The target is a DUF393 domain-containing protein from Pseudomonadota.

Target sequence: MITVYYDGICSLCSREIAHYKKIAPPNIIRWVDVNKDTSELSNYGINQIDALKYLHVIDQSGQIKIGADAFELIWSLLPRWKFLSIIIRVPIVKYFAKYAYTFFANKRFSKAQHCQILLKSN

Starting antibody Fv, numbered sequentially along each chain: VH: QVQLVQSGAEVKKPGASVKVSCKASGYTFTNYVINWVRQAPRQGLEWMGMINITLGRTRYAQKFKDRVTMTRDTSTSTVYMELSSLRSEDTAVYYCARGLTLRRPDALAYWGQGTLVTVSS VL: DIVMTQTPLSLSVTPGQPASISCRSSESLLGSNGPTYLYWYLHKPGQPPQLLIYLVSNRFSGVPDRFSGSGSGTDFTLKISRVEAEDVGVYYCMQPIKRPRTFGGGTKVEIK

Structure prediction before any mutation:
């Protein structure tokens, strides 16, 4: 079972995660809203700001995957999305996916009010 | 087998800096978190901070935030803890520690032998 | 910061007799993910600290079964069913649920 740490307040993120929850086989993915609980991630030196900025996933072995690597893992476990995990594994595709993800994630983070309020209080 | 080997004891004057090394072996270094804990004479254990080797991120206890720096060198599988502006209160044994498993980084199962740092004028 | 309070501060035990150490936290150590984050360490003179118990009651590999942990919320206990000479040292409880990670003040266990 893998654990996905997501932003439950971000409307775009929540819609995407809700879709994955609907189609995921039972008992293969545990979903954690980082606005409610960051205690597990704190033990890896990952604070709430980090977890709101990029998607974090802990795989079955306990390794941390972030951003594009995290989505690759999630998609590999979803029936209709498995082809995306195969496509993104291609080295040149993953390279560009990581750049695109970083750009949009940073832009989303800079515009999200709940993230900016948290950033100021830290 | 997991081993953490620390650098030797040091004697420092107030105001100086000390850099303690912690060399890891017996596991995949880049997958884990290393914590630093110290114990002053006749006192308890005190957590100083951590470094996530995978991410290169550090988190420090507020008490040490302005004086401590933790770094890693993945080519030598070594973590460093540097404490600056030393005071006599910083006399302690300094330990590095690794979590039990990747899923249980919070359970400090593997410890270095400790490095005594003595601060005296 | 979460304050961890241990009692007693020291304990003198006849070999073969039981010992009990209390730890109280200033906040609940129950994680929203289910586990309770309370850990026990033993620090013997001249050695690094060693992990005894993780997540309240789980013994680390190589820890004798005479060591047991229990408790919930803010109140926790480490028990040694029969104290042996090798059990001498300072016992610490610890929480990693919030930063900074904090230890109890320690309980020194000695043989009478």
């Amino acid at each position: 079972m893998i654990t996905v740490y997501y932003d439950g307040i971000c409307s775009l993120c929540s819609r995407e995660i809700a879709h994955y929850k609907k189609i995921a086989p039972p008992n293969i993915i545990r979903w954690v809203d980082v606005n409610k609980d960051t205690s597990e991630l704190s033990n890896y030196g990952i604070n709430q700001i980090d977890a709101l900025k990029y998607l974090h996933v802990i795989d079955q072995s306990g390794q941390i995957k972030i951003g594009a690597d995290a989505f690759e893992l999630i998609w590999s476990l979803l029936p209709r999305w498995k082809f995306l995990s195969i496509i993104i594994r291609v080295p040149i595709v993953k390279y560009f996916a990581k750049y695109a993800y970083t750009f949009f994630a940073n832009k989303r983070f800079s515009k999200a009010q709940h993230c900016q309020i948290l950033l100021k209080s830290n | 087998q997991v081993q953490l080997v620390q650098s030797g004891a040091e004697v420092k004057k107030p105001g100086a800096s000390v850099k303690v090394s912690c060399k890891a072996s017996g596991y995949t270094f880049t997958n884990y978190v290393i914590n630093w804990v110290r114990q002053a004479p006749r006192q308890g254990l005190e957590w100083m901070g951590m470094i996530n080797i995978t991410l290169g991120r550090t988190r420090y206890a507020q008490k040490f935030k302005d004086r401590v720096t933790m770094t890693r060198d993945t080519s030598t599988s070594t973590v460093y803890m540097e404490l600056s502006s030393l005071r006599s209160e910083d006399t302690a044994v300094y330990y590095c520690a690794r979590g039990l498993t990747l899923r249980r980084p919070d359970a400090l199962a593997y410890w270095g032998q400790g490095t005594l740092v003595t601060v005296s004028s | 910061d979460i304050v961890m309070t241990q009692t007693p501060l020291s304990l003198s035990v006849t070999p073969g007799q039981p010992a009990s150490i209390s730890c109280r936290s200033s906040e609940s150590l129950l994680g929203s993910n289910g586990p309770t984050y309370l850990y026990w360490y033993l620090h013997k003179p001249g050695q690094p600290p060693q992990l005894l118990i993780y997540l309240v009651s789980n013994r680390f590999s190589g820890v004798p079964d005479r060591f047991s942990g229990s408790g919930s919320g803010t109140d926790f206990t480490l028990k040694i069913s029969r104290v042996e000479a090798e059990d001498v040292g300072v016992y610490y409880c610890m929480q990693p649920i919030k930063r900074p990670r904090t230890f109890g003040g320690g309980t020194k266990v000695e043989i009478k």

All structures and effects on binding described here are a model's predictions, not measurements.

How does swapping in heavy-chain R103G and light-chain R101Q affect the starting design, our first parent? The variant probably falls far short of it. In the parent, heavy-chain Arg103 hydrogen-bonds to the backbone of target Met1, Asp59 and Gln60, and light-chain Arg101 to target Asn43. The variant cannot be placed reliably on the target, and either lost arginine could be responsible.

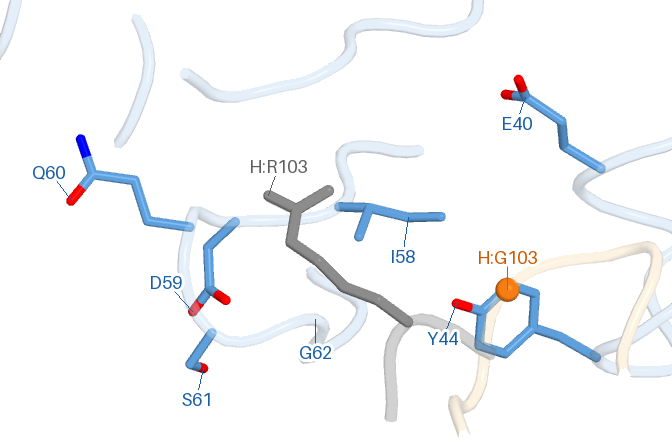
Heavy-chain R103G laid onto the parent's pose, with the old side chain gray, the new residue orange, and target residues including Asp59 and Gln60 blue. Each close-up shows one of several predicted models, with close polar atoms joined by dashes; only those that persist from model to model count as bonds in the text.

Do heavy-chain L55Y and L102P make a better, worse or equivalent binder? A much worse one, by prediction. Leu55 rests against target Ile46 and Ile66, while Leu102 touches target Ser61 and Gly62 and hydrogen-bonds through its backbone to target Tyr44. No dependable complex emerges, so this variant cannot separate the two swaps.

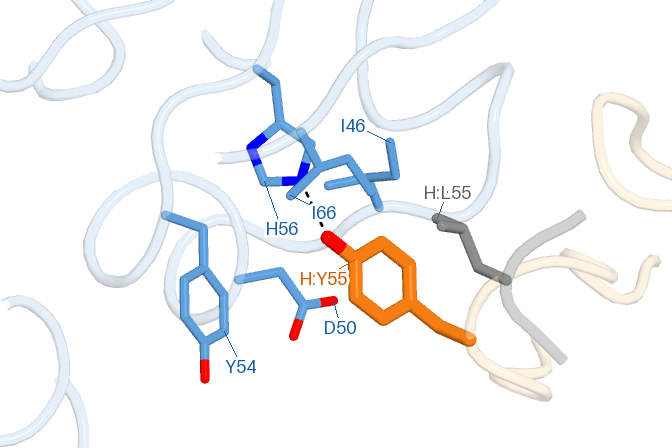
Heavy-chain L55Y near target Ile46, His56 and Ile66.

Does binding get worse or better with heavy-chain N52I and light-chain Y37I? Far worse, most likely. Heavy-chain Asn52 hydrogen-bonds to the backbone of target Tyr44, and light-chain Tyr37 only grazes target Asn43. An isoleucine side chain cannot form that hydrogen bond, but the variant's placement is uncertain and either swap may contribute.

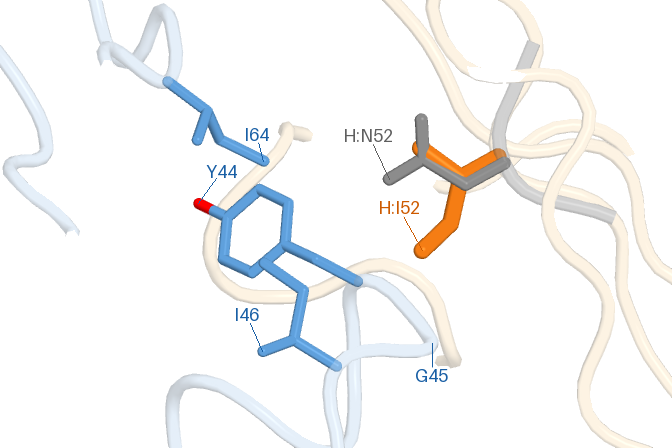
Heavy-chain N52I on the parent's pose, beside target Tyr44, Gly45 and Ile46.

Would I regret ordering heavy-chain L102K? Probably, since predicted binding weakens. Leucine lies against target Ser61 and Gly62, whereas the lysine variant finds no convincing position. A long, positively charged side chain may be hard to accommodate beside this target loop.

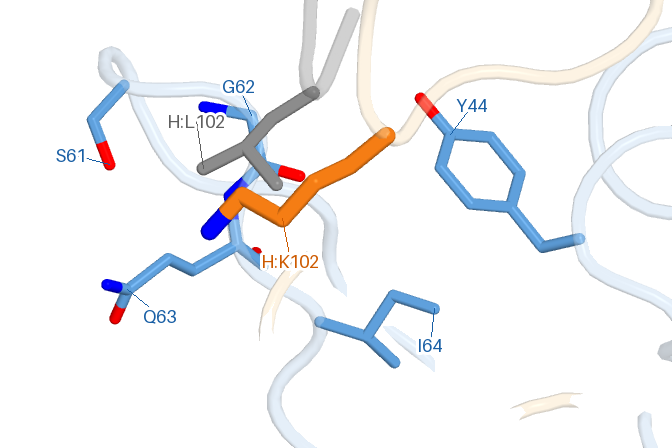
Heavy-chain L102K on the parent's pose, near target Ser61 and Gly62.

Do heavy-chain N52H and L102S make the binder less effective? No, it is predicted to be about equally effective. His52 gives up asparagine's hydrogen bond but leans on target Tyr44 and Ile64. Ser102 keeps the backbone bond to Tyr44 and trades leucine's packing for a hydrogen bond to the backbone of target Ser61. With new bonds elsewhere, gains and losses seem to balance, and the parent stays.

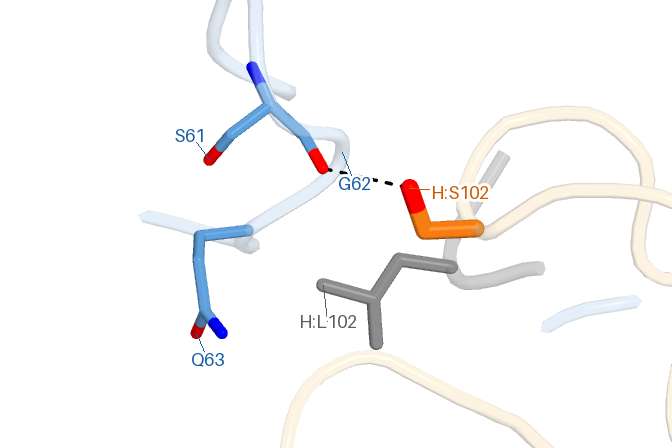
Heavy-chain L102S with target Ser61, Gly62 and Gln63.

How does heavy-chain R104L compare with the parent? It probably performs far worse. Arg104 only brushes target Tyr44, and the variant has no reliable bound structure. The contacts do not explain so large a loss.

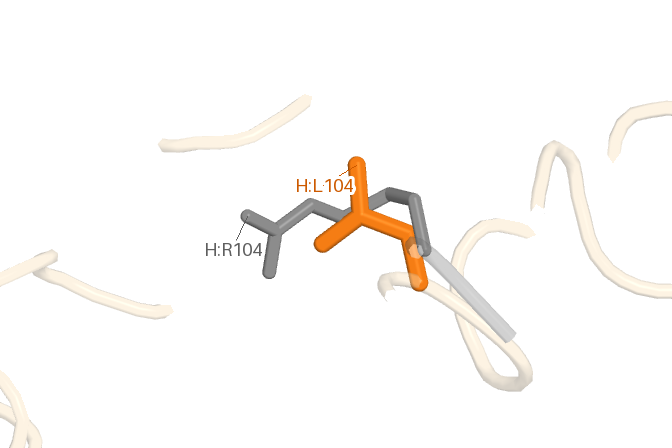
Heavy-chain R104L on the parent's pose, with no target residue near enough to draw.

Is heavy-chain D106L better, worse or equivalent? Much worse, according to the model. Asp106 sits against target Asn43, and with leucine there the complex becomes uncertain. A greasy side chain may be a poor neighbor for that polar amide.

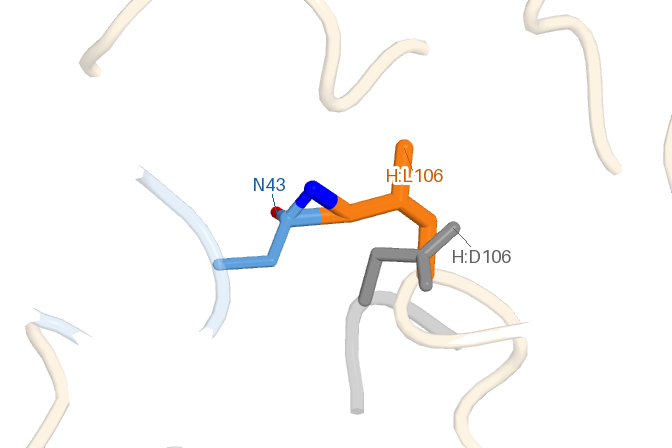
Heavy-chain D106L beside target Asn43.

Which way does binding move with heavy-chain L102P alone? Most likely neither way, and the parent stays. Proline keeps the backbone bond to target Tyr44 and the contact with Gly62, while heavy-chain Arg103 takes over the contact with target Ser61. This suggests that the earlier loss with L55Y and L102P comes from the tyrosine or from the combination.

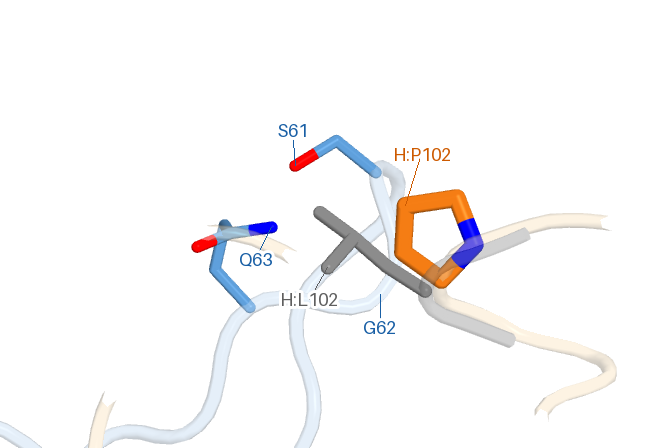
Heavy-chain L102P near target Ser61, Gly62 and Gln63.

Is heavy-chain V33N a swap I would regret? Probably, because predicted binding drops sharply. Val33 nestles against target Tyr44, and the variant cannot be positioned with confidence. The tyrosine may prefer a small nonpolar neighbor to an amide that needs hydrogen-bond partners.

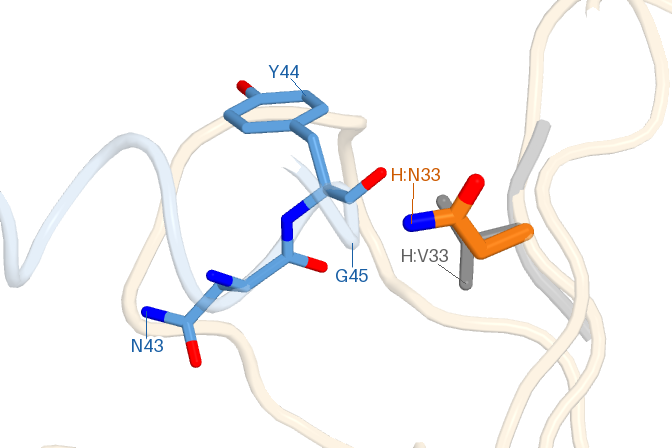
Heavy-chain V33N on the parent's pose, with target Asn43, Tyr44 and Gly45.

Does heavy-chain T54Q render the binder less effective? No, it is expected to be more effective. Thr54 has no consistent target contact, but the longer glutamine hydrogen-bonds to the backbone of Ile64 in a target strand, so reach plausibly explains the gain. Heavy-chain Asn31 also gains a bond to target Gln63, and heavy-chain Met50 a contact with target Tyr44. This variant becomes the parent.

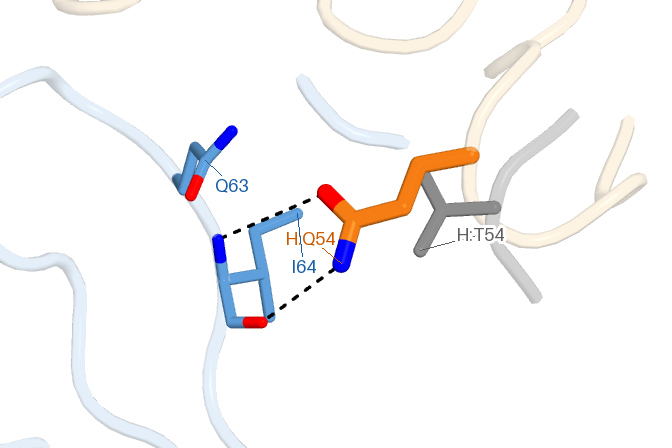
Heavy-chain T54Q beside target Gln63 and Ile64.

How does heavy-chain P105N fare against this new parent? It probably does far worse. Pro105 presses against Asn43 and Tyr44 in a target helix, and the variant yields no trustworthy complex. Proline may supply both a snug nonpolar surface and loop rigidity that asparagine lacks.

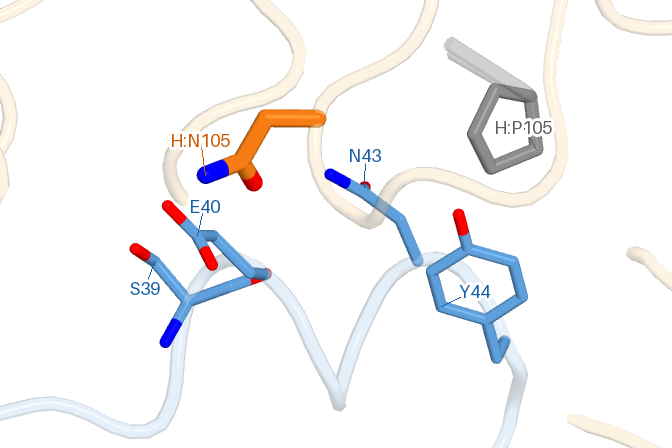
Heavy-chain P105N on the parent's pose, near target Asn43 and Tyr44.

Do light-chain P96S and I97R give a better, worse or equivalent binder? A better one, by prediction. Pro96 and Ile97 scarcely reach target Asn43 and Ser39, respectively. Ser96 hydrogen-bonds to Asn43 through both backbone and side chain, and the backbone of Arg97 bonds to Ser39. Heavy-chain Arg59 also gains contacts with target Gly45, Asn47 and Asp50, although some packing on target Tyr44 is lost. Hydrogen bonding appears to suit this polar helix face, but neither swap can be credited alone. Both join the parent.

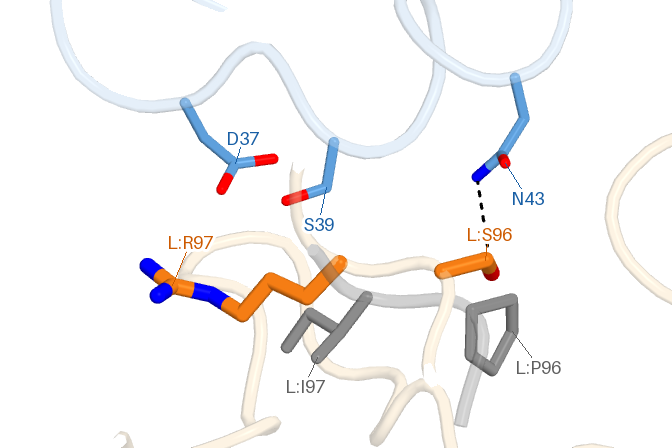
Light-chain P96S and I97R with target Asp37, Ser39 and Asn43.

Does binding get worse or better with heavy-chain L102P and light-chain R99L? Better, most likely. Light-chain Arg99 hardly meets target Asn47, whereas leucine settles against target Ser42. Heavy-chain Pro102 loses leucine's contact with target Gly62 but keeps the backbone bond to Tyr44. Heavy-chain Arg103 adds its own backbone bond to that tyrosine while losing target Met1, and heavy-chain Arg59 loses its bonds to target Gly45 and Asp50. Since L102P alone is neutral in an earlier parent, R99L or the pairing is the likelier cause. Both swaps are carried forward.

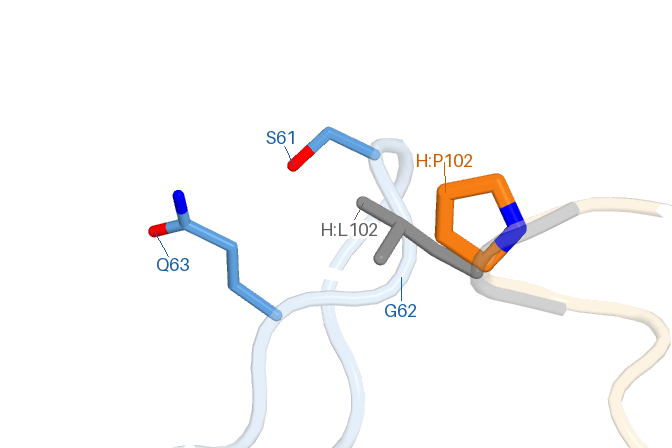
Heavy-chain L102P alongside target Ser61, Gly62 and Gln63.

Would I regret ordering heavy-chain L55Y with R103G? Probably, as modelled binding gets worse. Tyr55 bonds to the backbone of target Ile64 and touches Ile64 and Ile66, but loses leucine's contact with target Ile46. Gly103 keeps the backbone bond to target Tyr44 while giving up arginine's hold on target Asp59, Gln60 and Gly62. Releasing that loop is a plausible cost, though the tyrosine may share the blame.

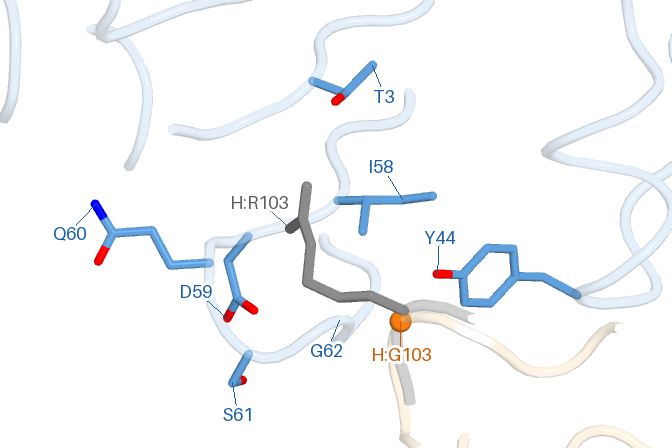
Heavy-chain R103G with target Tyr44, Asp59, Gln60 and Gly62.

Do heavy-chain R57S and R104F make the binder less effective? Yes, that is the prediction. Arg57 forms a salt bridge with target Asp50 and a hydrogen bond with His56, whereas serine bonds only to the backbone of target Gly45. Phe104 loses arginine's faint contact with target Tyr44, and heavy-chain Arg103 ends up near the like charge of target Arg30. The missing salt bridge may matter, but R104L shows that replacing Arg104 can be costly by itself.

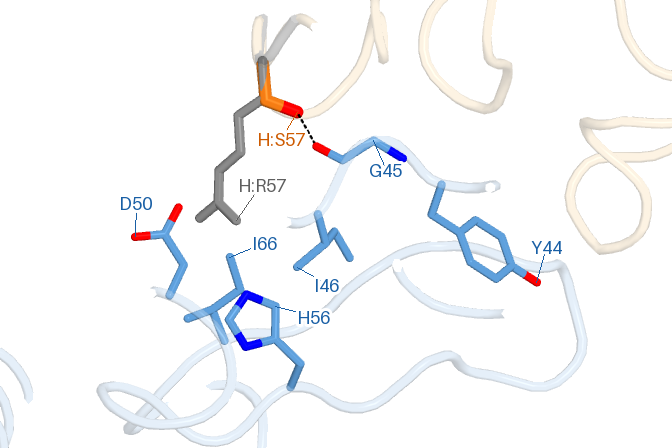
Heavy-chain R57S near target Gly45, Asp50 and His56.

How do heavy-chain N31T and P102T compare with the parent? They probably match it, and are not kept. Position 31 exchanges a glancing contact with target Gln63 for one with Gly62. Thr102 bonds to the backbone of target Ser61 in place of proline's backbone bond to Tyr44. Light-chain contacts with target Asp37 thin out while bonds to target Lys36 and Thr3 appear, apparently an even trade.

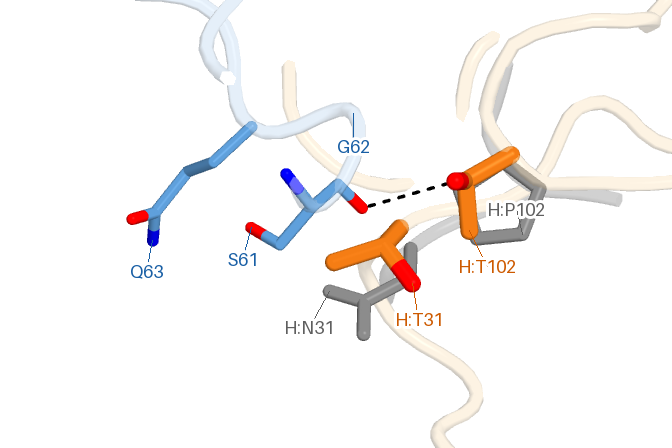
Heavy-chain P102T and N31T with target Ser61, Gly62 and Gln63.

Is light-chain L99I better, worse or equivalent? Equivalent, as far as the model can tell. Isoleucine lies against target Ser42 just as leucine does, with some contacts shifting elsewhere. Either branched nonpolar side chain seems to serve, and the parent keeps leucine.

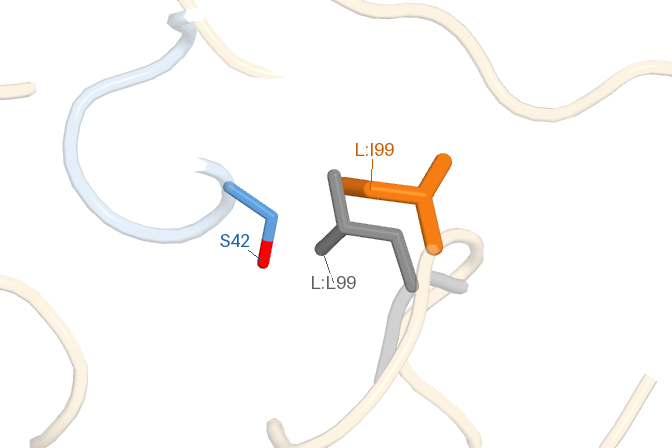
Light-chain L99I beside target Ser42.

Which design ranks highest overall? It carries heavy-chain T54Q and L102P with light-chain P96S, I97R and R99L, and is predicted to bind far better than the starting design.

Its sequence: VH: QVQLVQSGAEVKKPGASVKVSCKASGYTFTNYVINWVRQAPRQGLEWMGMINIQLGRTRYAQKFKDRVTMTRDTSTSTVYMELSSLRSEDTAVYYCARGLTPRRPDALAYWGQGTLVTVSS VL: DIVMTQTPLSLSVTPGQPASISCRSSESLLGSNGPTYLYWYLHKPGQPPQLLIYLVSNRFSGVPDRFSGSGSGTDFTLKISRVEAEDVGVYYCMQSRKLPRTFGGGTKVEIK

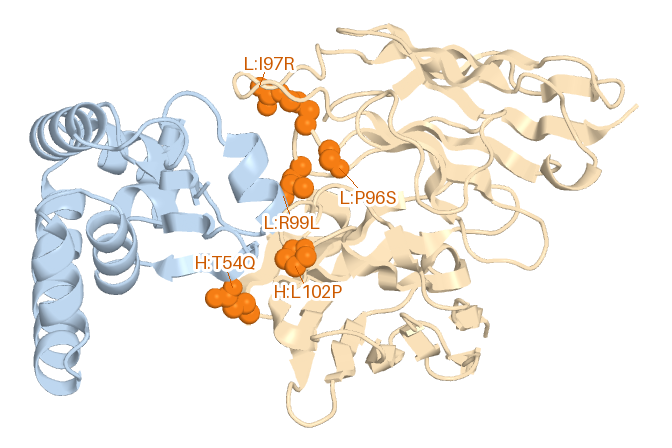
The whole final complex, with the target pale blue, the binder pale orange, and side chains that differ from the start as orange spheres.

What does this target want from a binder? The predictions favor a close fit around target Asn43 and Tyr44, with compact nonpolar residues at heavy-chain Val33 and Pro105, polar Asp106, and backbone hydrogen bonds from heavy-chain positions 102 and 103. On the light chain, they favor Ser96 and Arg101 bonding to target Asn43, Arg97 pairing with target Asp37, and leucine or isoleucine at position 99 against target Ser42, though much of that evidence comes from paired swaps.

Farther out, the favored heavy chain has Gln54 reaching the backbone of target Ile64, Leu55 against the target's isoleucines, Arg57 opposite target Asp50, and Arg103 along the target's Asp59 to Gly62 stretch. Heavy-chain position 102 accepts leucine or proline and, alongside other swaps, serine or threonine.

On the heavy chain, the predictions argue against lysine at 102, asparagine at 33 or 105, and leucine at 104 or 106. More tentatively, they disfavor tyrosine at 55 and glycine at 103, which are tried only in pairs. They also favor keeping heavy-chain Arg104, a reminder that a residue with little target contact is not necessarily free to change.